Replacements in a minibinder against RuvC

The target was the bacterial crossover junction endodeoxyribonuclease RuvC.

Target sequence: MRIIGVDPGLVSCGVGIVDSLSNNKGHRDDIKFIHTEVIKPPKGDLSKRLLFLHDHLVDIIKRQNAIVMAIEDQFYGKNVQTAFKTGQARGAALLAAARCGLDTTLFPPARVKLAIVGNGRASKEQVRHMVGQILNLKQLPSSLDCSDALAVAICRAFTPNLVNSA

Starting binder sequence: MKYREYEATFKARGEELTIDFAVPEDNPDAPVEVKKGNYKIVAAYQKPTKDPDTAIFNLNILYRDKDGRRRFIRRTVTAKRV

A model of the two together, with the target as the first chain:
Amino acid sequence: MRIIGVDPGLVSCGVGIVDSLSNNKGHRDDIKFIHTEVIKPPKGDLSKRLLFLHDHLVDIIKRQNAIVMAIEDQFYGKNVQTAFKTGQARGAALLAAARCGLDTTLFPPARVKLAIVGNGRASKEQVRHMVGQILNLKQLPSSLDCSDALAVAICRAFTPNLVNSA
Amino acid sequence: MKYREYEATFKARGEELTIDFAVPEDNPDAPVEVKKGNYKIVAAYQKPTKDPDTAIFNLNILYRDKDGRRRFIRRTVTAKRV
């Protein structure tokens, strides 16, 4: 199962792609790194920035053959303006997933931290380090946006398939 | 800056293990890698206890099973400062 994880933002949007070997003979914990990048929409009109983000996500989904999307559900910051901008970026990501026929799962930040470290209040340094260990990376991701996006993808990989319950 | 040294005991795969690890005093949230036998253990600070000589840590315990598959065990432990 190829999962695209998204850390939404209009200044920078993290993308992390992992392969869950659920189609391997029951090896649930073996998650492989595929790709990571950061999308940085150019400064300008909000609508053009959202279109840029949407179009790049559609391109990444198609190039990497992602089949499910995982997105962080809550805002990063504590202020209302940051929450709105994160929500707008999340909307563009949801639209990109829908255009490509991907099911999307939203995860609260505490749920992602719990899945990666075992502590819903884990620091970003602890999350970044554990992402490297889970994916067996030679080098930790240089960007926190990349490690956060990979973390949400791993969180989805550790979550039972909710679609099968339908 | 100096290090805080901890000792923790936990069970994994039917055996009891004891590890020692050191956390930087200037960055107590820093994850620490420890090797014990065939295990690689990542210790990560979680929270204090009422006892100033102990703290709660998350241990993420990595090993390869008999088929060579990477496996993870998670433990929450009370570590004792030494």

All structures and binding effects described here were computed, not measured.

The first mutant combined p.Ala44Asn and p.Lys47Arg in the binder's fourth strand. Ala44 rested against target Gln126, while Lys47 had no lasting contact with RuvC. The pair was predicted to be helpful and became the baseline. Asn44 kept Gln126 and also reached target Val117, whereas Arg47 stayed unengaged. The larger residue at 44 probably filled spare room, although its effect was not tested alone.

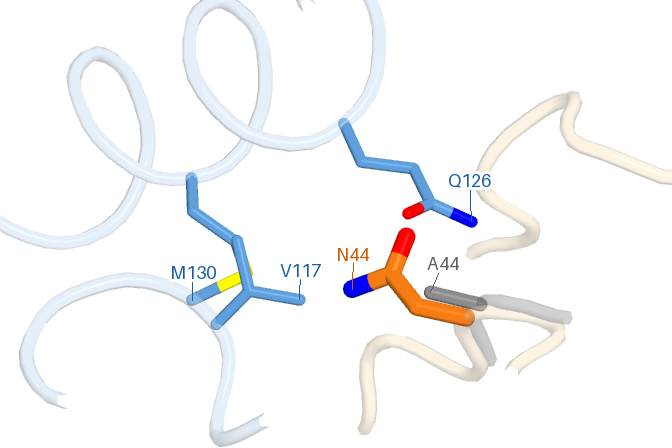
The p.Ala44Asn replacement by target Val117, Gln126 and Met130, with the old side chain in gray, the new one in orange and target residues in blue. The close-ups each come from a single predicted structure, whose polar contacts are dashed; some don't hold up in repeat predictions, and the text doesn't count them.

Next came p.Pro31Leu and p.Asn60Thr. Pro31, in a binder loop, lay against Glu125, Gln126 and His129 of a target helix; Asn60, in the fifth strand, hydrogen-bonded to the target's Val117 backbone and touched Met130. The calculation strongly disfavored this mutant. It could not be placed reliably on RuvC, so its contacts could not be read. Losing proline may have loosened the loop, or threonine may have been too short to reach the backbone.

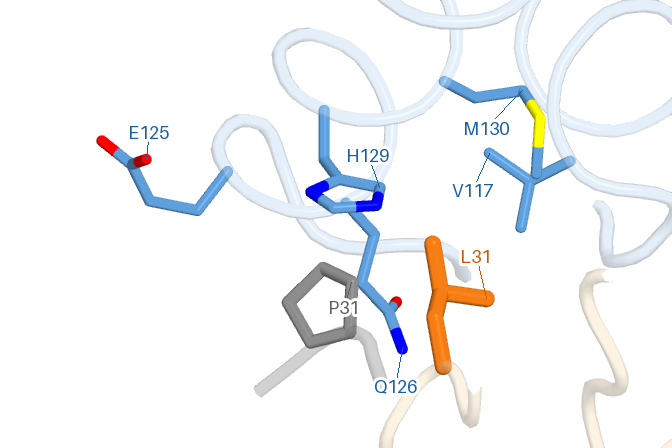
The p.Pro31Leu replacement, with target Val117, Glu125, Gln126, His129 and Met130.

The replacements p.Gln46Pro and p.Asn58Gln faced a target loop, where Gln46 touched Asn119 and Asn58 hydrogen-bonded to the Gly118 backbone. A much weaker binder was expected. Pro46 made no stable contact, Gln58 merely leaned on Gly118, and binder Asn27 lost its hydrogen bond to target Glu125 amid other shifts. Proline lacks the amide hydrogen used in strand pairing and may have distorted the sheet, though the longer residue at 58 could also have fitted poorly.

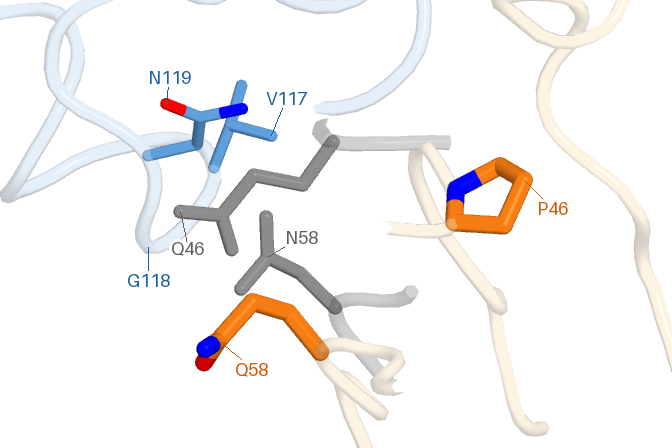
The p.Asn58Gln and p.Gln46Pro replacements, with target Val117, Gly118 and Asn119.

Another mutant paired p.Ala30Asn with p.Pro31Trp. Ala30 only grazed target Glu125, beside the three residues that Pro31 covered. This was predicted to be highly deleterious. Asn30 just brushed target Gln126, Trp31 retained only His129, and the bond from binder Asn27 to Glu125 disappeared. Despite its size, tryptophan touched fewer residues than proline, suggesting that loop shape mattered more than hydrophobic bulk.

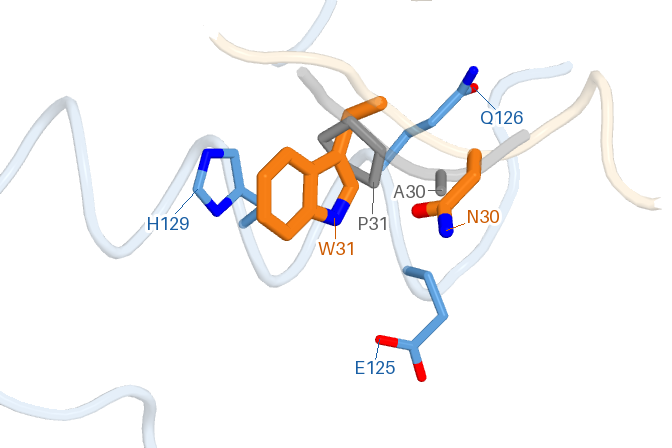
The p.Pro31Trp and p.Ala30Asn replacements, with target Glu125, Gln126 and His129.

In the same loop, p.Asp29Glu was tried with p.Pro31Lys. Binder Asp29 sat against target Ser123 and used its backbone to hydrogen-bond to Gln126, just ahead of the Pro31 patch. The prediction was that these were very harmful. Glu29 only touched Gln126, and Lys31 only His129. Binder Asn27 and Glu33 lost their hydrogen bonds to the helix, and a new salt bridge from binder Arg69 to target Asp30 did not compensate. Pro31 had now been removed in three poor mutants, which implicated it without isolating it.

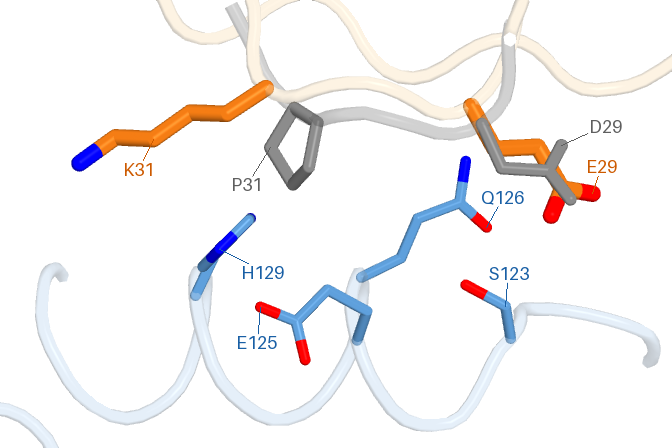
The p.Asp29Glu and p.Pro31Lys replacements, with target Ser123, Glu125, Gln126 and His129.

In the sixth strand, p.Arg70Leu and p.Arg71Tyr removed two positive charges. Arg70 formed a salt bridge with target Asp30, hydrogen-bonded to the Gln133 and Ile134 backbones and touched Asn136; Arg71 paired with target Asp29. The mutant was predicted to be neutral, and the baseline stood. Leu70 met target Ile134 and made a main-chain hydrogen bond with target Asp29, while Tyr71 lay against His27. Either these contacts made up the loss, or the salt bridges, being on a presumably mobile loop, were worth little.

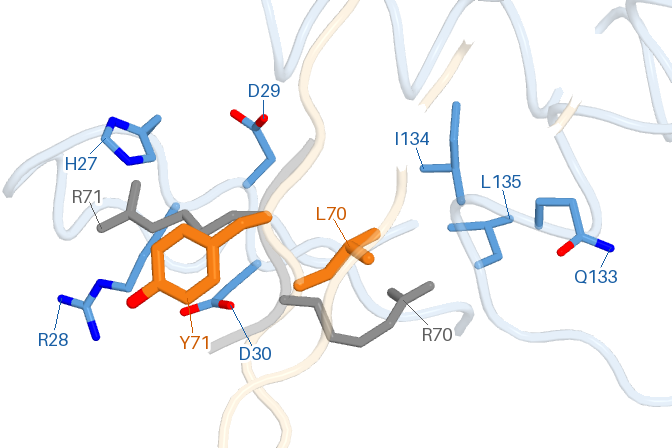
The p.Arg70Leu and p.Arg71Tyr replacements, with target His27, Arg28, Asp29, Asp30, Gln133 and Ile134.

Then came p.Glu33Asp in the third strand and p.Leu62Phe in the fifth. Glu33 hydrogen-bonded to target His129 and Gln133, while Leu62 made no persistent contact. This mutant was expected to be a stronger binder, and both replacements entered the baseline. Asp33 kept only the His129 bond, but Phe62 settled against target Met130, Gln133 and Ile134. An aromatic ring covering a largely hydrophobic patch that leucine had not engaged was the likeliest explanation, though the two replacements were never separated.

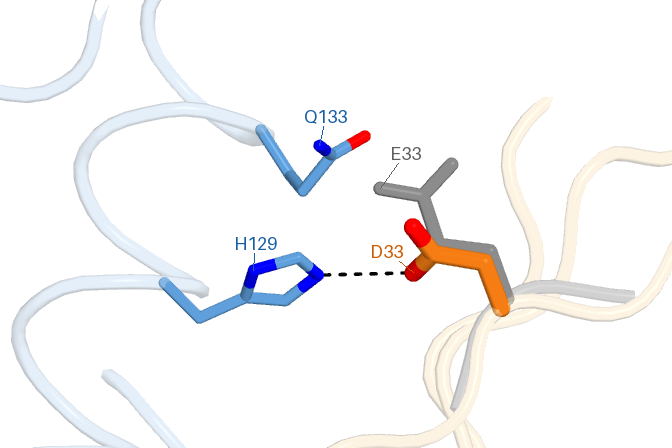
The p.Glu33Asp replacement, with target His129 and Gln133.

On that baseline, p.Gln46Asn and p.Phe72Leu shortened two side chains. Gln46 touched target Asn119, and Phe72, in the sixth strand, lay among target Arg28, Ile134 and Phe158. The calculation neither favored nor disfavored them, and they were not kept. Asn46 still reached Asn119, while Leu72 retained only Arg28. The ring's hydrophobic contacts were apparently dispensable.

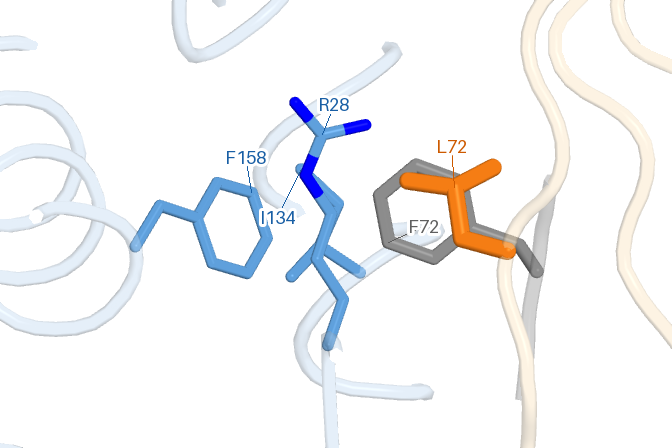
The p.Phe72Leu replacement, with target Arg28, Ile134 and Phe158.

The following mutant carried p.Ala30Thr and p.Asp33Ser. Ala30 was at the edge of target Glu125, and Asp33 hydrogen-bonded to His129. These were predicted to be harmful. Thr30 remained as marginal as alanine, but Ser33 scarcely reached His129. Loss of the carboxylate, a good partner for histidine, seemed the more probable cause.

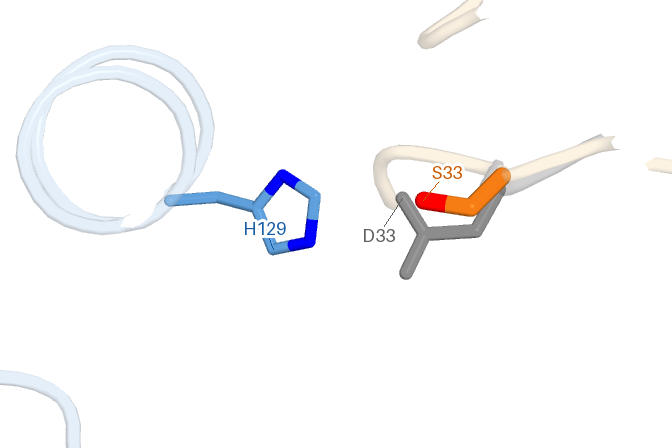
The p.Asp33Ser replacement, with target His129.

With p.Asn58Thr and p.Phe72Val, the residues replaced were the hydrogen-bond partner of the target's Gly118 backbone and the ring among Arg28, Ile134 and Phe158. The pair was predicted to be harmless but brought no gain, so the baseline remained. Thr58 touched Gly118 without the bond, and Val72 had no regular contact, while binder Arg69 and Arg70 picked up target Asp29 and Asp30, respectively. Neither the hydrogen bond nor the ring appeared essential.

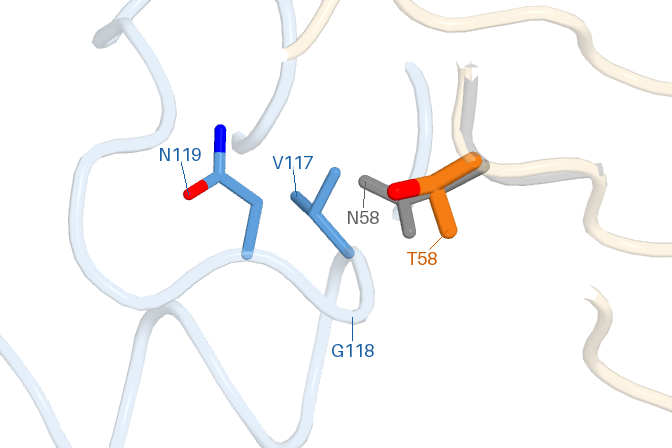
The p.Asn58Thr replacement, with target Val117, Gly118 and Asn119.

Two aromatics were introduced by p.Asn58Phe and p.Arg70Tyr. Asn58 bonded to target Gly118; Arg70 now hydrogen-bonded through its main chain to target Asp30, bonded to the Gln133 backbone and touched Asn136. The result was expected to be a far weaker binder. Phe58 lay on Gly118 and Tyr70 kept Gln133 and Asn136, but binder Val42 lost target His129 and binder Gln46 lost Asn119. With threonine tolerated at 58 and both glutamine and phenylalanine found in poor mutants, crowding there was plausible, though Tyr70 may have contributed.

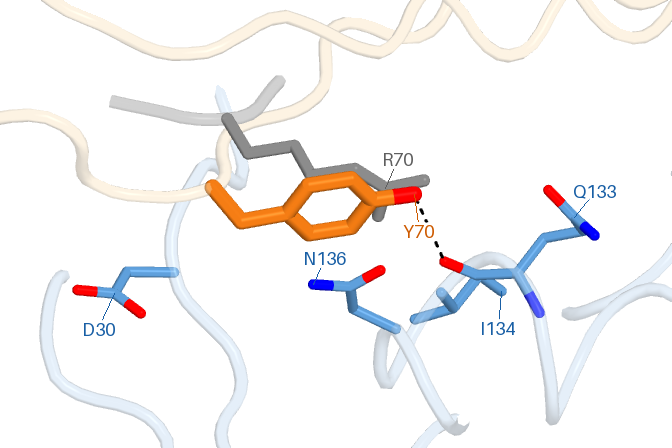
The p.Arg70Tyr replacement, with target Asp30, Gln133, Ile134 and Asn136.

The replacement p.Phe72Leu returned, this time with p.Val82Leu. Phe72 touched target Arg28, Ile134 and Phe158, while the C-terminal Val82 had no steady partner. The predicted effect was neutral, and neither was adopted. Leu72 again held only Arg28, Leu82 stayed unengaged, and binder Arg74 stopped touching target Gly118. This supported the view that position 72 did not need a ring.

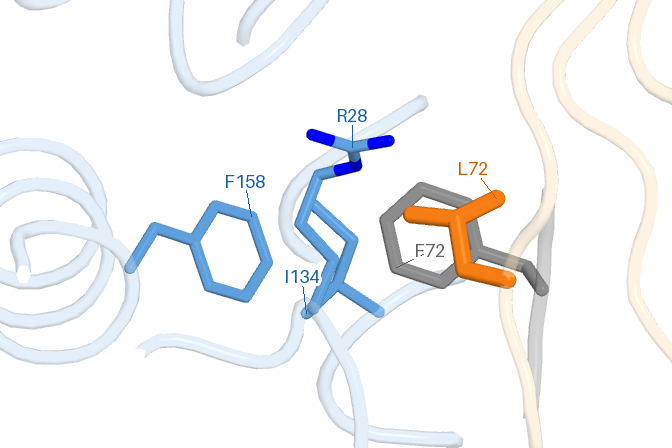
The p.Phe72Leu replacement beside target Arg28, Ile134 and Phe158.

In the fifth strand, p.Tyr63Leu and p.Arg64Lys changed residues with no sustained target contact. They were predicted to be harmless, leaving the baseline unchanged. The new residues did not engage RuvC either, which probably explained the indifference, although binder Phe72 gained a contact with target Met130.

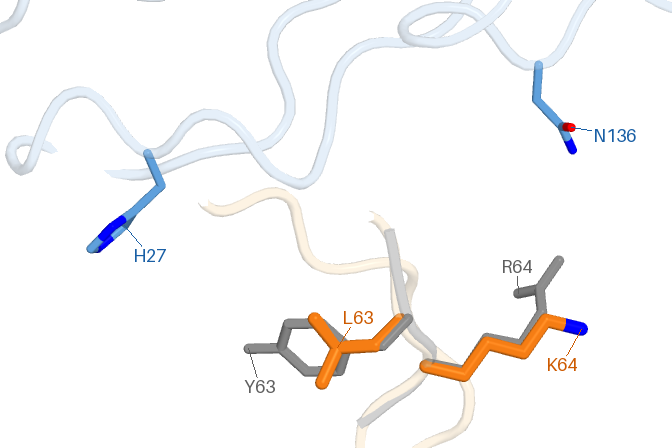
The p.Tyr63Leu and p.Arg64Lys replacements, with target His27 and Asn136.

Larger side chains came with p.Ala30Arg and p.Phe72Trp, replacing the alanine that skimmed target Glu125 and the ring against Arg28, Ile134 and Phe158. The calculation showed no clear preference, and the baseline was retained. Arg30 hardly touched Glu125 despite their opposite charges. Trp72 kept the old partners and added Met130, but extra surface here seemed to count for as little as its removal had.

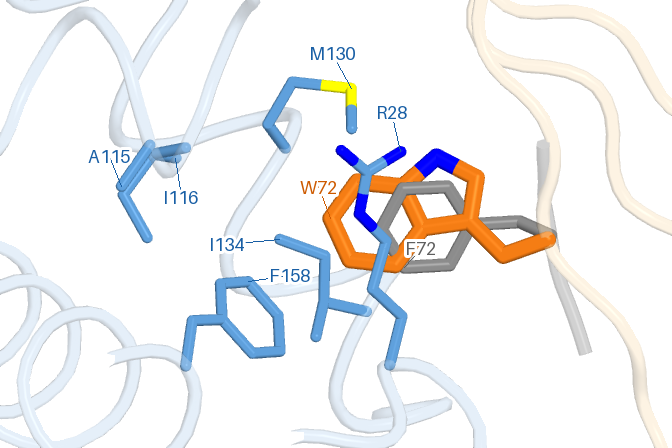
The p.Phe72Trp replacement, with target Arg28, Met130, Ile134 and Phe158.

Next, p.Val42Leu was combined with p.Arg74Glu. Val42, in the fourth strand, nestled against target His129, Met130 and Gln133. Arg74, in the sixth, hydrogen-bonded to the target backbone at Leu114, Ala115 and Ile116 and touched Val117 and Gly118, though it lay near the like-charged Arg28. The pair was predicted to be severely deleterious, and no trustworthy binding arrangement emerged. Arginine had probably capped the carbonyls at the end of a target helix, which glutamate would repel. Leucine might also have overfilled the valine's site.

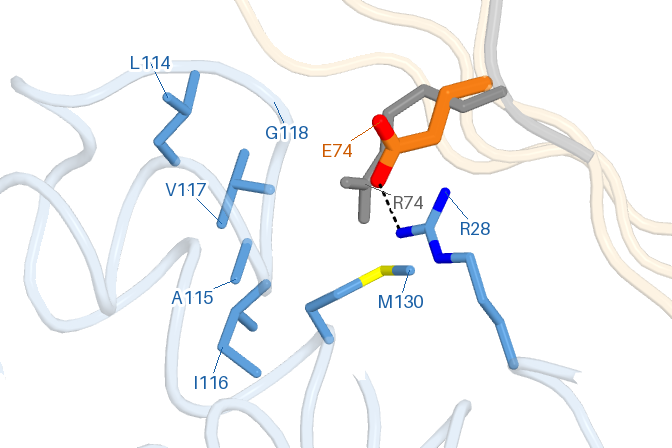
The p.Arg74Glu replacement, with target Arg28, Leu114, Ala115, Ile116, Val117 and Gly118.

Another pairing was p.Asp29Val with p.Lys40Arg. Binder Asp29 touched target Ser123 and bonded through its backbone to Gln126, while Lys40, in the fourth strand, hydrogen-bonded to Gln133. Binding was expected to be about equally strong, so the baseline stayed. Val29 preserved the Gln126 bond, Arg40 made no lasting contact, and binder Phe72 gained a main-chain bond to target Asp29. Neither original side chain seemed critical.

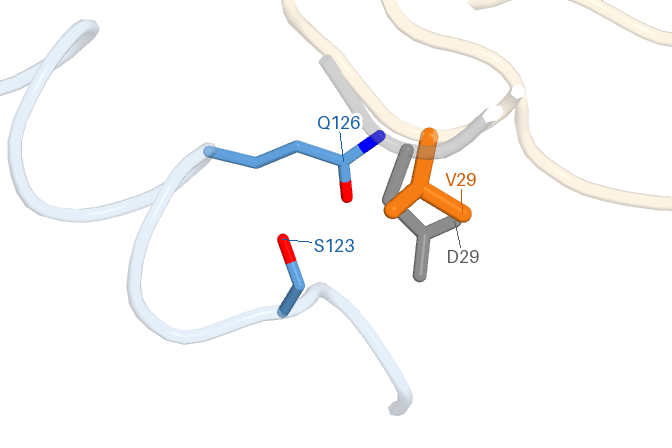
The p.Asp29Val replacement, with target Ser123 and Gln126.

The replacements p.Arg70Asp and p.Phe72Lys altered the charge of the sixth strand, where Arg70 contacted target Asp30, Gln133 and Asn136, and Phe72 contacted Arg28, Ile134 and Phe158. This mutant was heavily disfavored by the calculation. Asp70 left its old partners to form a salt bridge with target Arg28 and touch target Asp29, and Lys72 kept only Phe158. Since uncharged substitutes had been tolerated at both positions, an acid beside the target's aspartates or a lysine beside its hydrophobic residues was the likely problem.

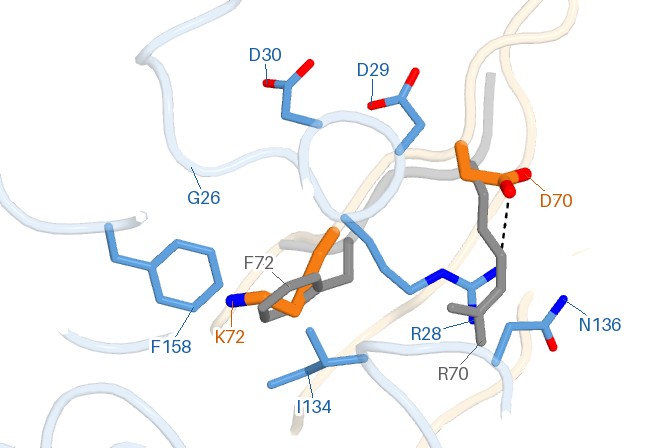
The p.Arg70Asp and p.Phe72Lys replacements, with target Arg28, Asp29, Asp30, Ile134, Asn136 and Phe158.

The best design overall carried p.Glu33Asp, p.Ala44Asn, p.Lys47Arg and p.Leu62Phe. It had a confidently modelled interface and was expected to be a stronger binder than the starting design.

Final binder sequence: MKYREYEATFKARGEELTIDFAVPEDNPDAPVDVKKGNYKIVANYQRPTKDPDTAIFNLNIFYRDKDGRRRFIRRTVTAKRV

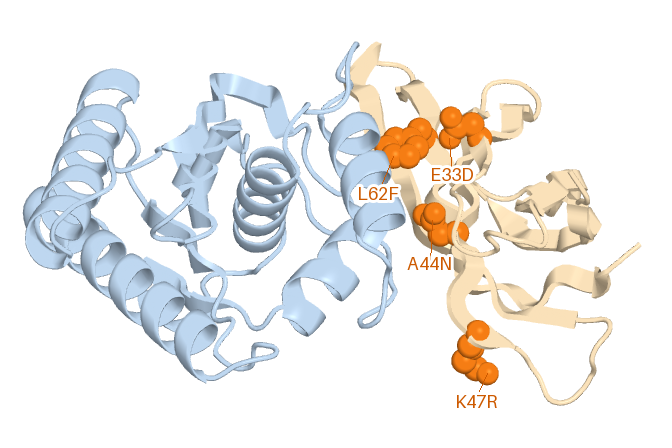
The final complex, with the target in pale blue, the binder in pale orange and side chains differing from the start as orange spheres.

Taken together, the predictions favored a binder that covered the target helix from Glu125 to Ile134 and offered hydrogen bonds to the backbone from Leu114 to Gly118. Along the helix, that meant proline at binder position 31, a carboxylate at 33 for His129, compact valine at 42, asparagine at 44 and phenylalanine at 62 over Met130 and Ile134. Facing the target backbone, it meant asparagine at 60, arginine at 74 and a modest polar residue at 58. Binder position 72 accepted hydrophobic residues from valine to tryptophan, and 29, 30, 40, 63, 64, 71 and 82 each tolerated a change. The calculation disfavored mutants that replaced Pro31, lost the acid at 33, put proline at 46, enlarged 58, paired threonine at 60 or leucine at 42 with other changes, made 70 or 74 acidic, or put lysine at 72. Because replacements always came in pairs, these preferences remained inferences.